# Nanobody edits against a bacterial ArsR-type helix-turn-helix protein

## Sequences and site

Target, a bacterial HTH arsR-type domain-containing protein: MDQPTVIKVTKALADPTRFGILQAIATHGEQCCGDLAKQFPITQATCSQHLKILAEASLVTMRREGQFNYYTFVPGTFESYQQALSESFINTGISTGSSHLS

Binder, the starting 122-residue nanobody: QVQLQESGGGLVQAGGSLRLSCAVSGSISRIYAMGWYRQAPGKQREFVASINDNGRTTYRDSVKGRFTISRDNAKNTVYLQMNSLKPEDTAVYYCNAAAYSDGYGPILESYWGQGTQVTVSS

Co-folded model of the target and the binder:
Amino acid sequence: MDQPTVIKVTKALADPTRFGILQAIATHGEQCCGDLAKQFPITQATCSQHLKILAEASLVTMRREGQFNYYTFVPGTFESYQQALSESFINTGISTGSSHLS
Amino acid sequence: QVQLQESGGGLVQAGGSLRLSCAVSGSISRIYAMGWYRQAPGKQREFVASINDNGRTTYRDSVKGRFTISRDNAKNTVYLQMNSLKPEDTAVYYCNAAAYSDGYGPILESYWGQGTQVTVSS
């Protein structure tokens, strides 16, 4: 995952309500904006804006069925994000040889 | 039209093994990730395993070490090898593909299979 994409994911996660929306999708499976808006003290319009930000970060997929949009959590994006952070700050590549000390 | 077809489900005794397959057909854009979800009666659909386009895998904790996801990129096919099966693994297993939308941006579209029943008897 390149640095611009890491920053986009970071910005997408940096809102308490949007973080909670993502948790609800990840925990409870595919959901539409209407159902999510009932779980949080937000309007459908605000919920749709949060979902757009998550979708633009590839954290959720979008599936259109009729006039409704359904969203599913993308575990692969989150895994790639975690790995990119680890490589940037913890596993810098300078100390990779130590895995054989055991 | 994109279609996902699961196969390999069935009835198996506890401790047994099954291998699920999912083939994608039709005009699909570049696939970002493929995976498996499952749903038991009266339960919500839950994540099982996924593999992204760089080969990275993610597993639900309860299946880690027992299940293995793999992909054949040439055939747009994903596999789930399920070992040491438990009655708690009984569910309908659904294949999912996340593919890039044509034209613009990082938007992903989900495609789902119809599901295949896995039943684990004690």

Numbering is sequential along each chain, not by an antibody scheme. The binder's CDR3 lies against the target's Ala55, Glu56 and Ser58 and a strand carrying Thr61 and Met62. CDR1, CDR2 and the framework cover target Val74 and the helix from Pro75 to Gln83.

All structures are computed, and binding changes reflect a model's assessment of each interface, not measurements. Each mutant is made from and compared with the reference, the best design so far, initially the starting nanobody. Edited positions always belong to the binder.

## The target strand and the helix facing CDR2

Scoring alanine 98 to isoleucine with serine 110 to alanine, both in CDR3, suggests poorer binding. In the reference, Ala98 grazes target Thr61 and Ser110 hydrogen-bonds to it. The mutant has no reliable pose. Crowding by isoleucine or loss of the hydroxyl could be responsible, and the starting design stays.

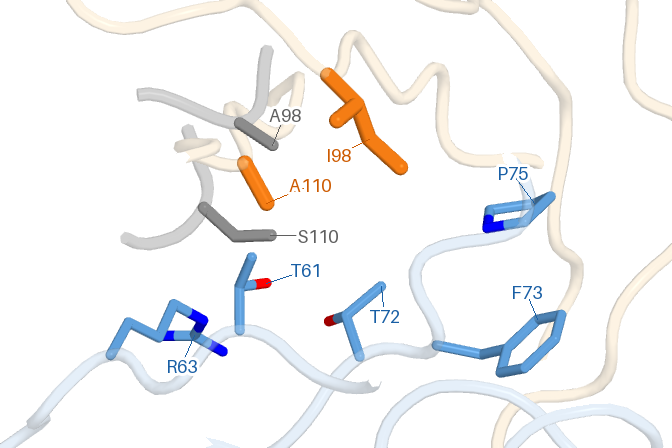
Alanine 98 to isoleucine and serine 110 to alanine near target Thr61 and Thr72, with old side chains gray, new ones orange and target residues blue. Only one of the repeated predictions is pictured each time, with dashes for its possible hydrogen bonds; the text follows the consensus of the predictions, so the two can differ.

Following asparagine 52 to leucine in CDR2, the binder is expected to bind about as tightly as the reference. A hydrogen bond to target Ser80 gives way to packing against target Gly76, while CDR3 loses a few contacts. The gains and losses may cancel, and the edit is not kept.

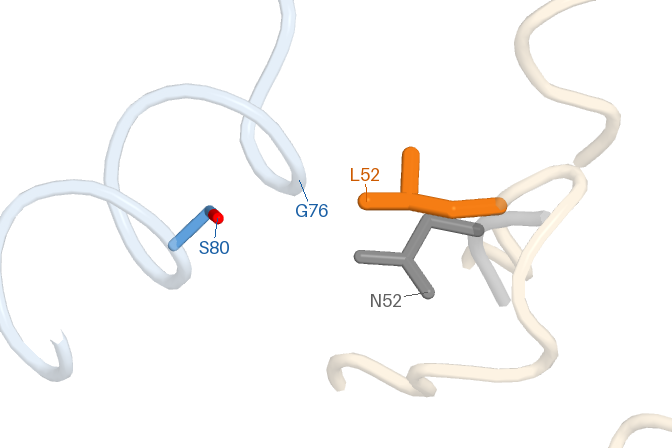
Asparagine 52 to leucine beside target Gly76 and Ser80.

Against the reference, arginine 56 to leucine, glutamate 109 to methionine and serine 110 to alanine together likely win on binding. Arg56 hydrogen-bonds to target Gln83, whereas Leu56 rests on target Glu79 and Ser80. Met109 packs against target Met62, which the glutamate only brushes. Ala110 trades the hydrogen bond to target Thr61 for packing and pairs its backbone with target Met62.

Nonpolar side chains plausibly suit these surfaces because they cost less to remove from water, although no single edit can be credited. This mutant becomes the reference.

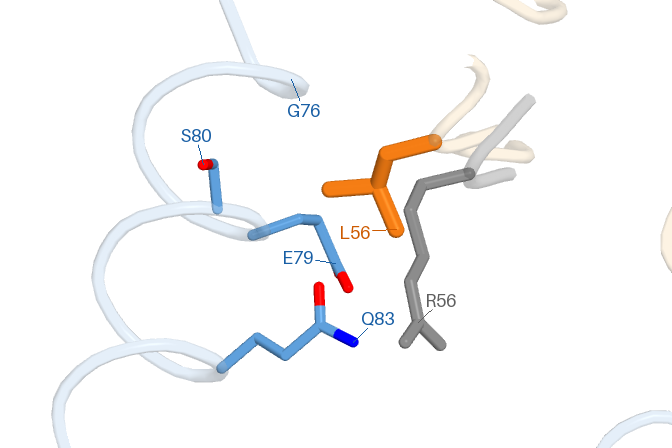
Arginine 56 to leucine beside target Glu79, Ser80 and Gln83.

The sequence containing leucine 56 to histidine, threonine 58 to tyrosine and methionine 109 to threonine is predicted to bind far more loosely. No dependable pose emerges. The edits put two rings against the target helix around Pro75, Glu79 and Ser80, and shorten the side chain covering target Met62. Either change could disturb the fit, and none of the edits is retained.

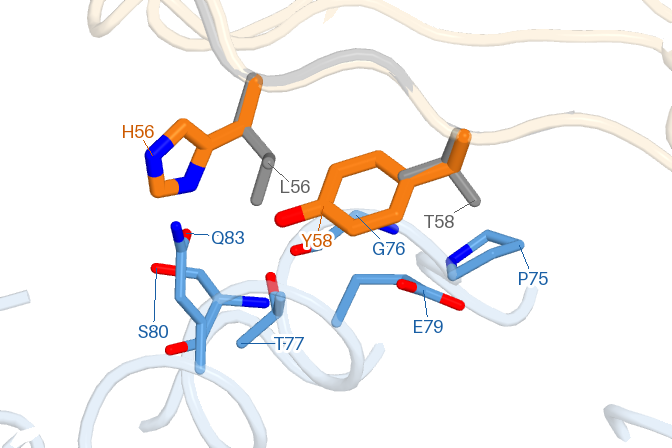
Leucine 56 to histidine and threonine 58 to tyrosine, laid onto the reference pose near target Pro75, Glu79 and Ser80.

## CDR1, CDR2 and the CDR3 loop

With tyrosine 32 to tryptophan in CDR1 and asparagine 52 to leucine, predicted affinity comes out far ahead. Trp32 keeps tyrosine's contact with target Ser58 and a hydrogen bond to target Thr77, and its larger ring adds packing on target Met1 and Thr77. Leu52 settles against target Gly76, which asparagine only skims. Binder Thr58 also gains a hydrogen bond to target Glu79, and binder Leu108 a backbone bond to target Ala55.

Leu52 alone ties in the starting design, which points to tryptophan or the combination, but the background has since changed. Both edits enter the reference.

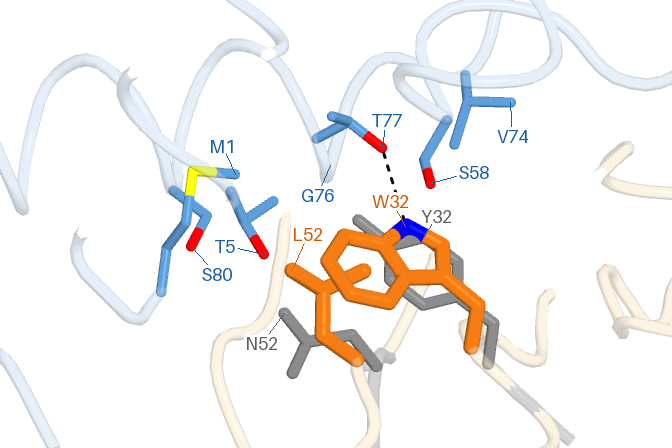
Tyrosine 32 to tryptophan and asparagine 52 to leucine among target Met1, Ser58, Gly76 and Thr77.

Scoring tyrosine 100 to glycine with tyrosine 104 to phenylalanine suggests weaker binding. Tyr100 hydrogen-bonds to target Ser58 and Tyr104 lies against target Met62, but neither replacement holds a stable contact. The missing hydrogen bond or a more flexible CDR3 may account for the decline. Both tyrosines stay.

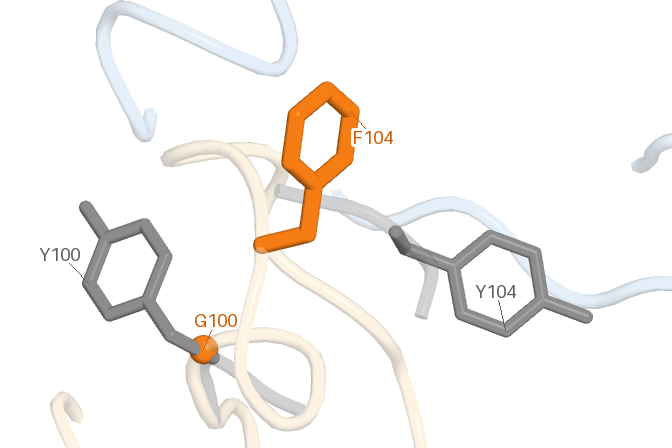
Tyrosine 100 to glycine and tyrosine 104 to phenylalanine, with the reference laid onto the mutant's pose.

Following isoleucine 107 to asparagine, leucine 108 to tyrosine and alanine 110 to histidine, the binder is expected to bind much less tightly. No credible pose is found. In the reference, Ile107 touches the target only lightly, but Leu108 and Ala110 both pack against target Thr61 and pair their backbones with target Met62. Rings may be too bulky for that close approach, and the mutant is dropped.

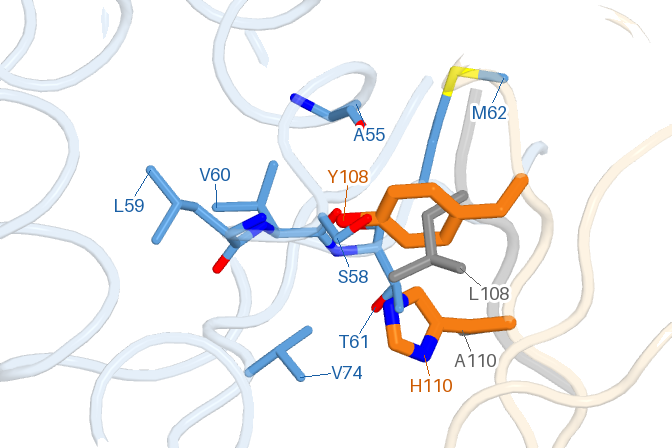
Leucine 108 to tyrosine and alanine 110 to histidine, laid onto the reference pose near target Thr61 and Met62.

Against the reference, leucine 108 to glycine likely loses by a wide margin, again without a reliable pose. Glycine can still form backbone bonds, but it cannot pack against target Ser58 and Thr61, and it loosens the chain. This single edit suggests that the leucine side chain anchors CDR3, and Leu108 stays.

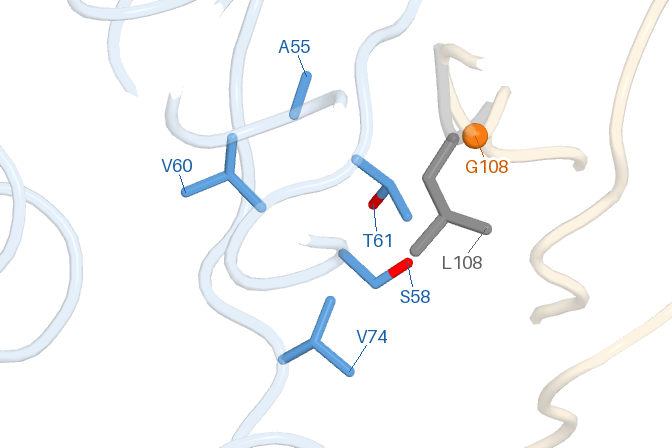
Leucine 108 to glycine beside target Ala55, Ser58 and Thr61.

The sequence containing tyrosine 104 to glutamate is predicted to bind more tightly. Tyrosine's packing on target Met62 disappears, and glutamate finds no lasting partner. Nearby, contact with target Glu56 passes from binder Pro106 to Ile107. The contacts do not explain the gain, though a charged residue may suit an exposed loop position. This mutant becomes the reference.

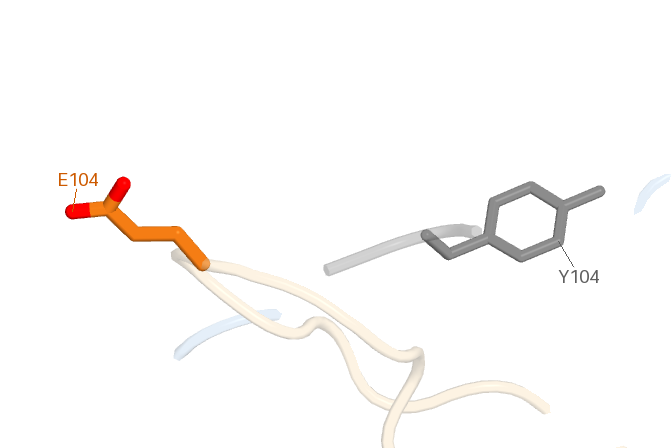
Tyrosine 104 to glutamate, with the reference laid onto the mutant's pose.

## Packing around target Met62 and Glu79

With leucine 56 to phenylalanine, isoleucine 107 to arginine and leucine 108 to phenylalanine, computed affinity comes out far behind. Phe56 extends its packing to target Gln83 and Phe108 reaches target Val60, but Phe108 loses the backbone bond to target Ala55. Arg107 gives up isoleucine's contacts with target Ala55, Glu56 and Met62, and binder Trp32 loses packing too. The larger residues appear to unseat existing contacts, and the reference stands.

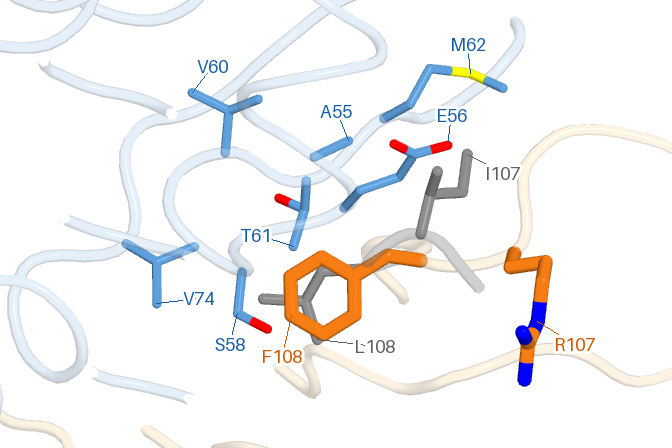
Isoleucine 107 to arginine and leucine 108 to phenylalanine near target Ala55, Glu56, Val60 and Met62.

Scoring threonine 58 to valine with methionine 109 to glutamate suggests poorer binding. Valine matches threonine's shape and still packs against target Glu79, but has no hydroxyl to bond with it. Glu109 only grazes target Thr61 and Met62, where methionine offers a nonpolar partner to Met62. Either loss could matter, and neither edit is kept.

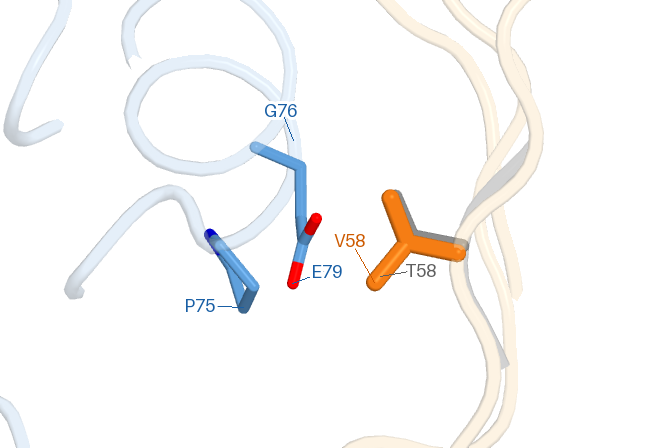
Threonine 58 to valine beside target Pro75, Gly76 and Glu79.

Following leucine 52 to isoleucine, proline 106 to tyrosine and alanine 110 to serine, the binder is expected to bind far less tightly. Ile52 still meets target Gly76, Tyr106 makes only glancing contact, and Ser110 adds a hydrogen bond to target Thr61. Elsewhere, binder Glu104 gains a salt bridge to target Arg64, while binder Arg45 loses one to target Glu30 and Leu108 loses its bond to target Ala55. Removing proline may reshape CDR3, but the cause is not isolated. The mutant is set aside.

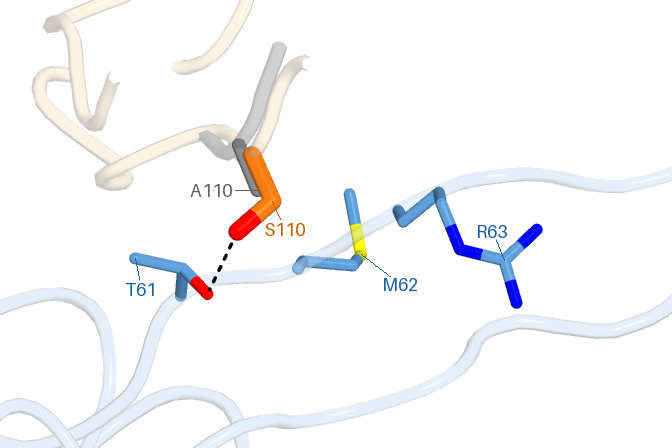
Alanine 110 to serine beside target Thr61, Met62 and Arg63.

Against the reference, leucine 56 to methionine, glycine 105 to asparagine and leucine 108 to alanine likely lose heavily. All three replacements keep their predecessors' partners, although alanine offers target Ser58 and Thr61 much less surface. Binder Trp32 loses its contacts with target Met1 and Thr77 and meets Val74 instead. An underfilled position 108 might let the binder shift, and the edits are discarded.

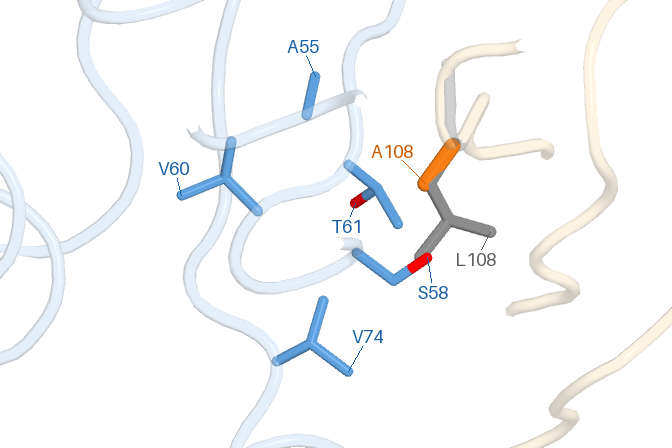
Leucine 108 to alanine beside target Ala55, Ser58 and Thr61.

## Target Ser58 and the surrounding loop contacts

The sequence containing tryptophan 32 to tyrosine, leucine 56 to arginine and aspartate 102 to proline is predicted to bind far more loosely. Tyr32 keeps the hydrogen bond to target Thr77 but loses packing there and on target Met1. Arg56 leaves target Glu79 for Gln83, and binder Leu108 loses its bond to target Ala55. Position 102 has no stable contact either way. The result fits a preference for Trp32 and Leu56, though proline could also distort CDR3. The reference is unchanged.

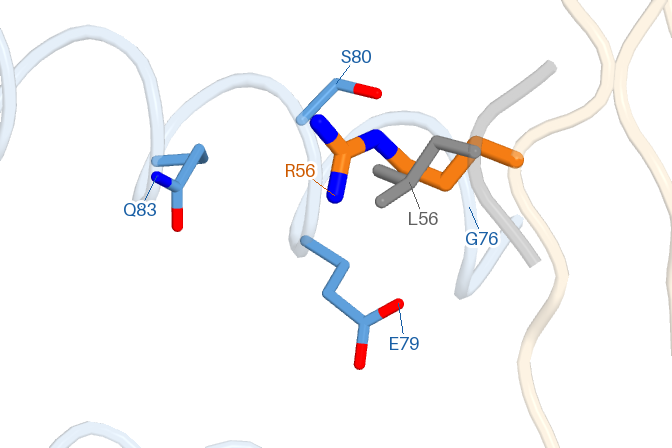
Leucine 56 to arginine beside target Glu79, Ser80 and Gln83.

With tyrosine 100 to phenylalanine and leucine 108 to isoleucine, modelled affinity comes out far behind. Phe100 lacks the hydroxyl that bonds to target Ser58. Ile108 still packs against target Ser58 and Thr61 but loses the backbone bond to Ala55, and binder Ile107 parts from target Glu56 and Met62. Branching next to the backbone may disturb this segment, although the lost hydroxyl could matter as much. Neither edit is adopted.

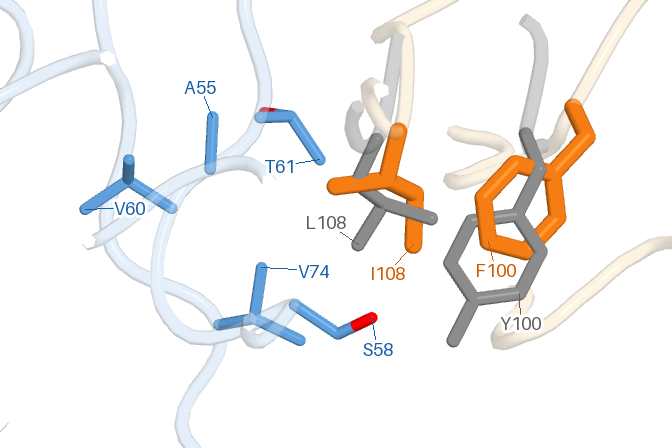
Tyrosine 100 to phenylalanine and leucine 108 to isoleucine near target Ala55, Ser58 and Thr61.

Scoring leucine 108 to phenylalanine alone suggests much poorer binding, with no trustworthy pose. This edit could therefore account for the decline of the earlier triple mutant containing it. Since smaller, larger and differently branched residues all appear in weaker predictions, the space by target Ser58 and Thr61 seems to select for leucine's shape. Leu108 is retained.

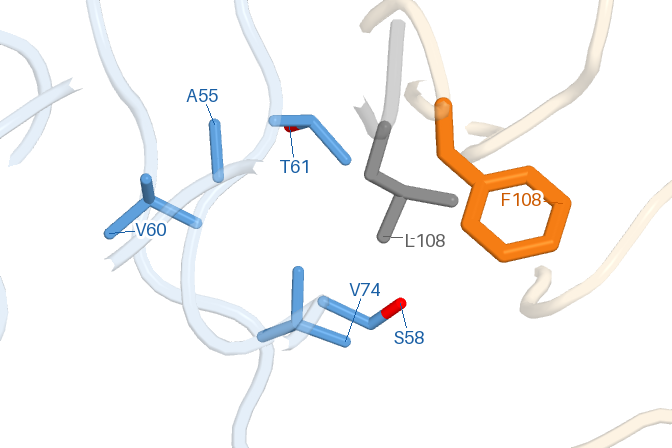
Leucine 108 to phenylalanine beside target Ser58, Val60 and Thr61.

Following glycine 103 to serine, the binder is expected to bind about as tightly as the reference. Neither residue holds a contact with the target. Binder Asn54 gains a hydrogen bond to target Ser80, Glu104 bridges to target Arg64 and Pro106 meets target Glu56, while binder Arg45 loses its bridge to target Glu30. These shifts bring no clear benefit, so glycine stays.

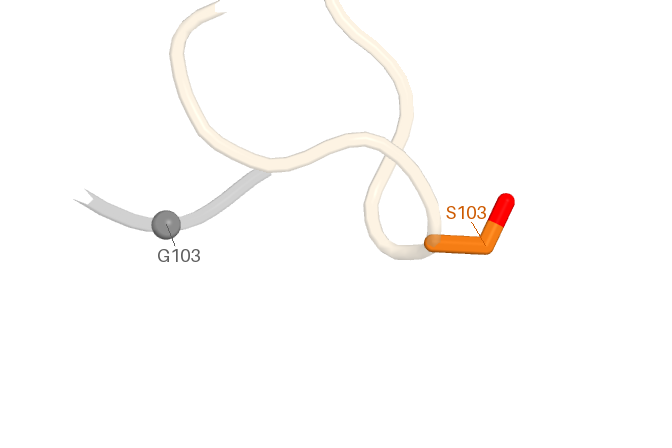
Glycine 103 to serine, with the reference laid onto the mutant's pose.

Against the reference, threonine 58 to arginine likely loses on binding. Arginine replaces the hydrogen bond to target Glu79 with a salt bridge and adds packing on target Pro75 and Gly76. Changes elsewhere match those of the neutral Ser103 mutant, so the contacts do not explain the loss. Immobilizing and desolvating a long charged side chain may cost more than the bridge returns. Thr58 stays.

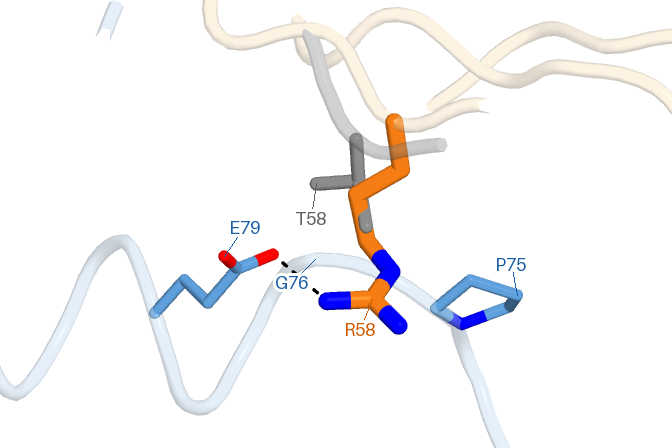
Threonine 58 to arginine beside target Pro75, Gly76 and Glu79.

## The resulting interface

The best design overall is the Glu104 mutant, which also carries Trp32, Leu52, Leu56, Met109 and Ala110. Its interface is modelled with confidence, and it is predicted to bind far better than the starting nanobody.

Its sequence: QVQLQESGGGLVQAGGSLRLSCAVSGSISRIWAMGWYRQAPGKQREFVASILDNGLTTYRDSVKGRFTISRDNAKNTVYLQMNSLKPEDTAVYYCNAAAYSDGEGPILMAYWGQGTQVTVSS

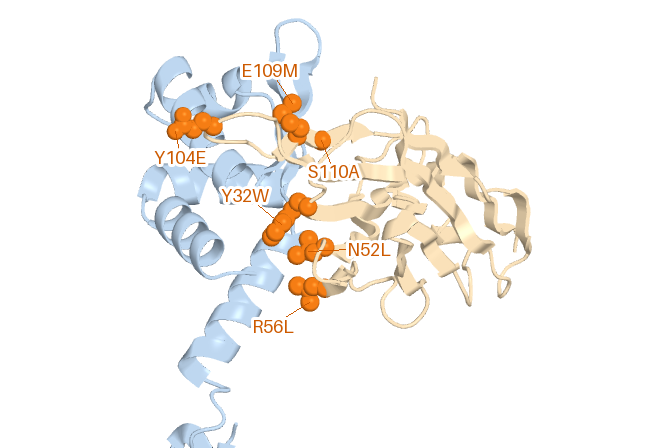
The whole complex, with the target pale blue, the binder pale orange and side chains that differ from the start as orange spheres.

## What the target wants from a binder

The predictions favor a CDR3 that pairs its backbone with target Ala55 and Met62. Binder position 108 has the clearest requirement, a leucine against target Ser58 and Thr61. Around it, the favored design places nonpolar Ile107 and Met109 against target Met62 and a small Ala110 against target Thr61. Position 104 does better as glutamate than as tyrosine, despite lacking a steady contact.

Mutants with several edits suggest further preferences: a large hydrogen-bonding ring at binder position 32 for target Met1, Ser58 and Thr77, and a tyrosine at 100 for target Ser58. Along the target helix at Gly76, Glu79 and Ser80, the predictions favor leucines at binder positions 52 and 56 and a small hydroxyl-bearing residue at 58.

They disfavor shrinking, enlarging or rebranching Leu108, and placing arginine at 58. An added salt bridge or broader packing does not by itself improve predicted binding, and edits that disturb the CDR3 backbone pairing or the seating of Trp32 are best avoided.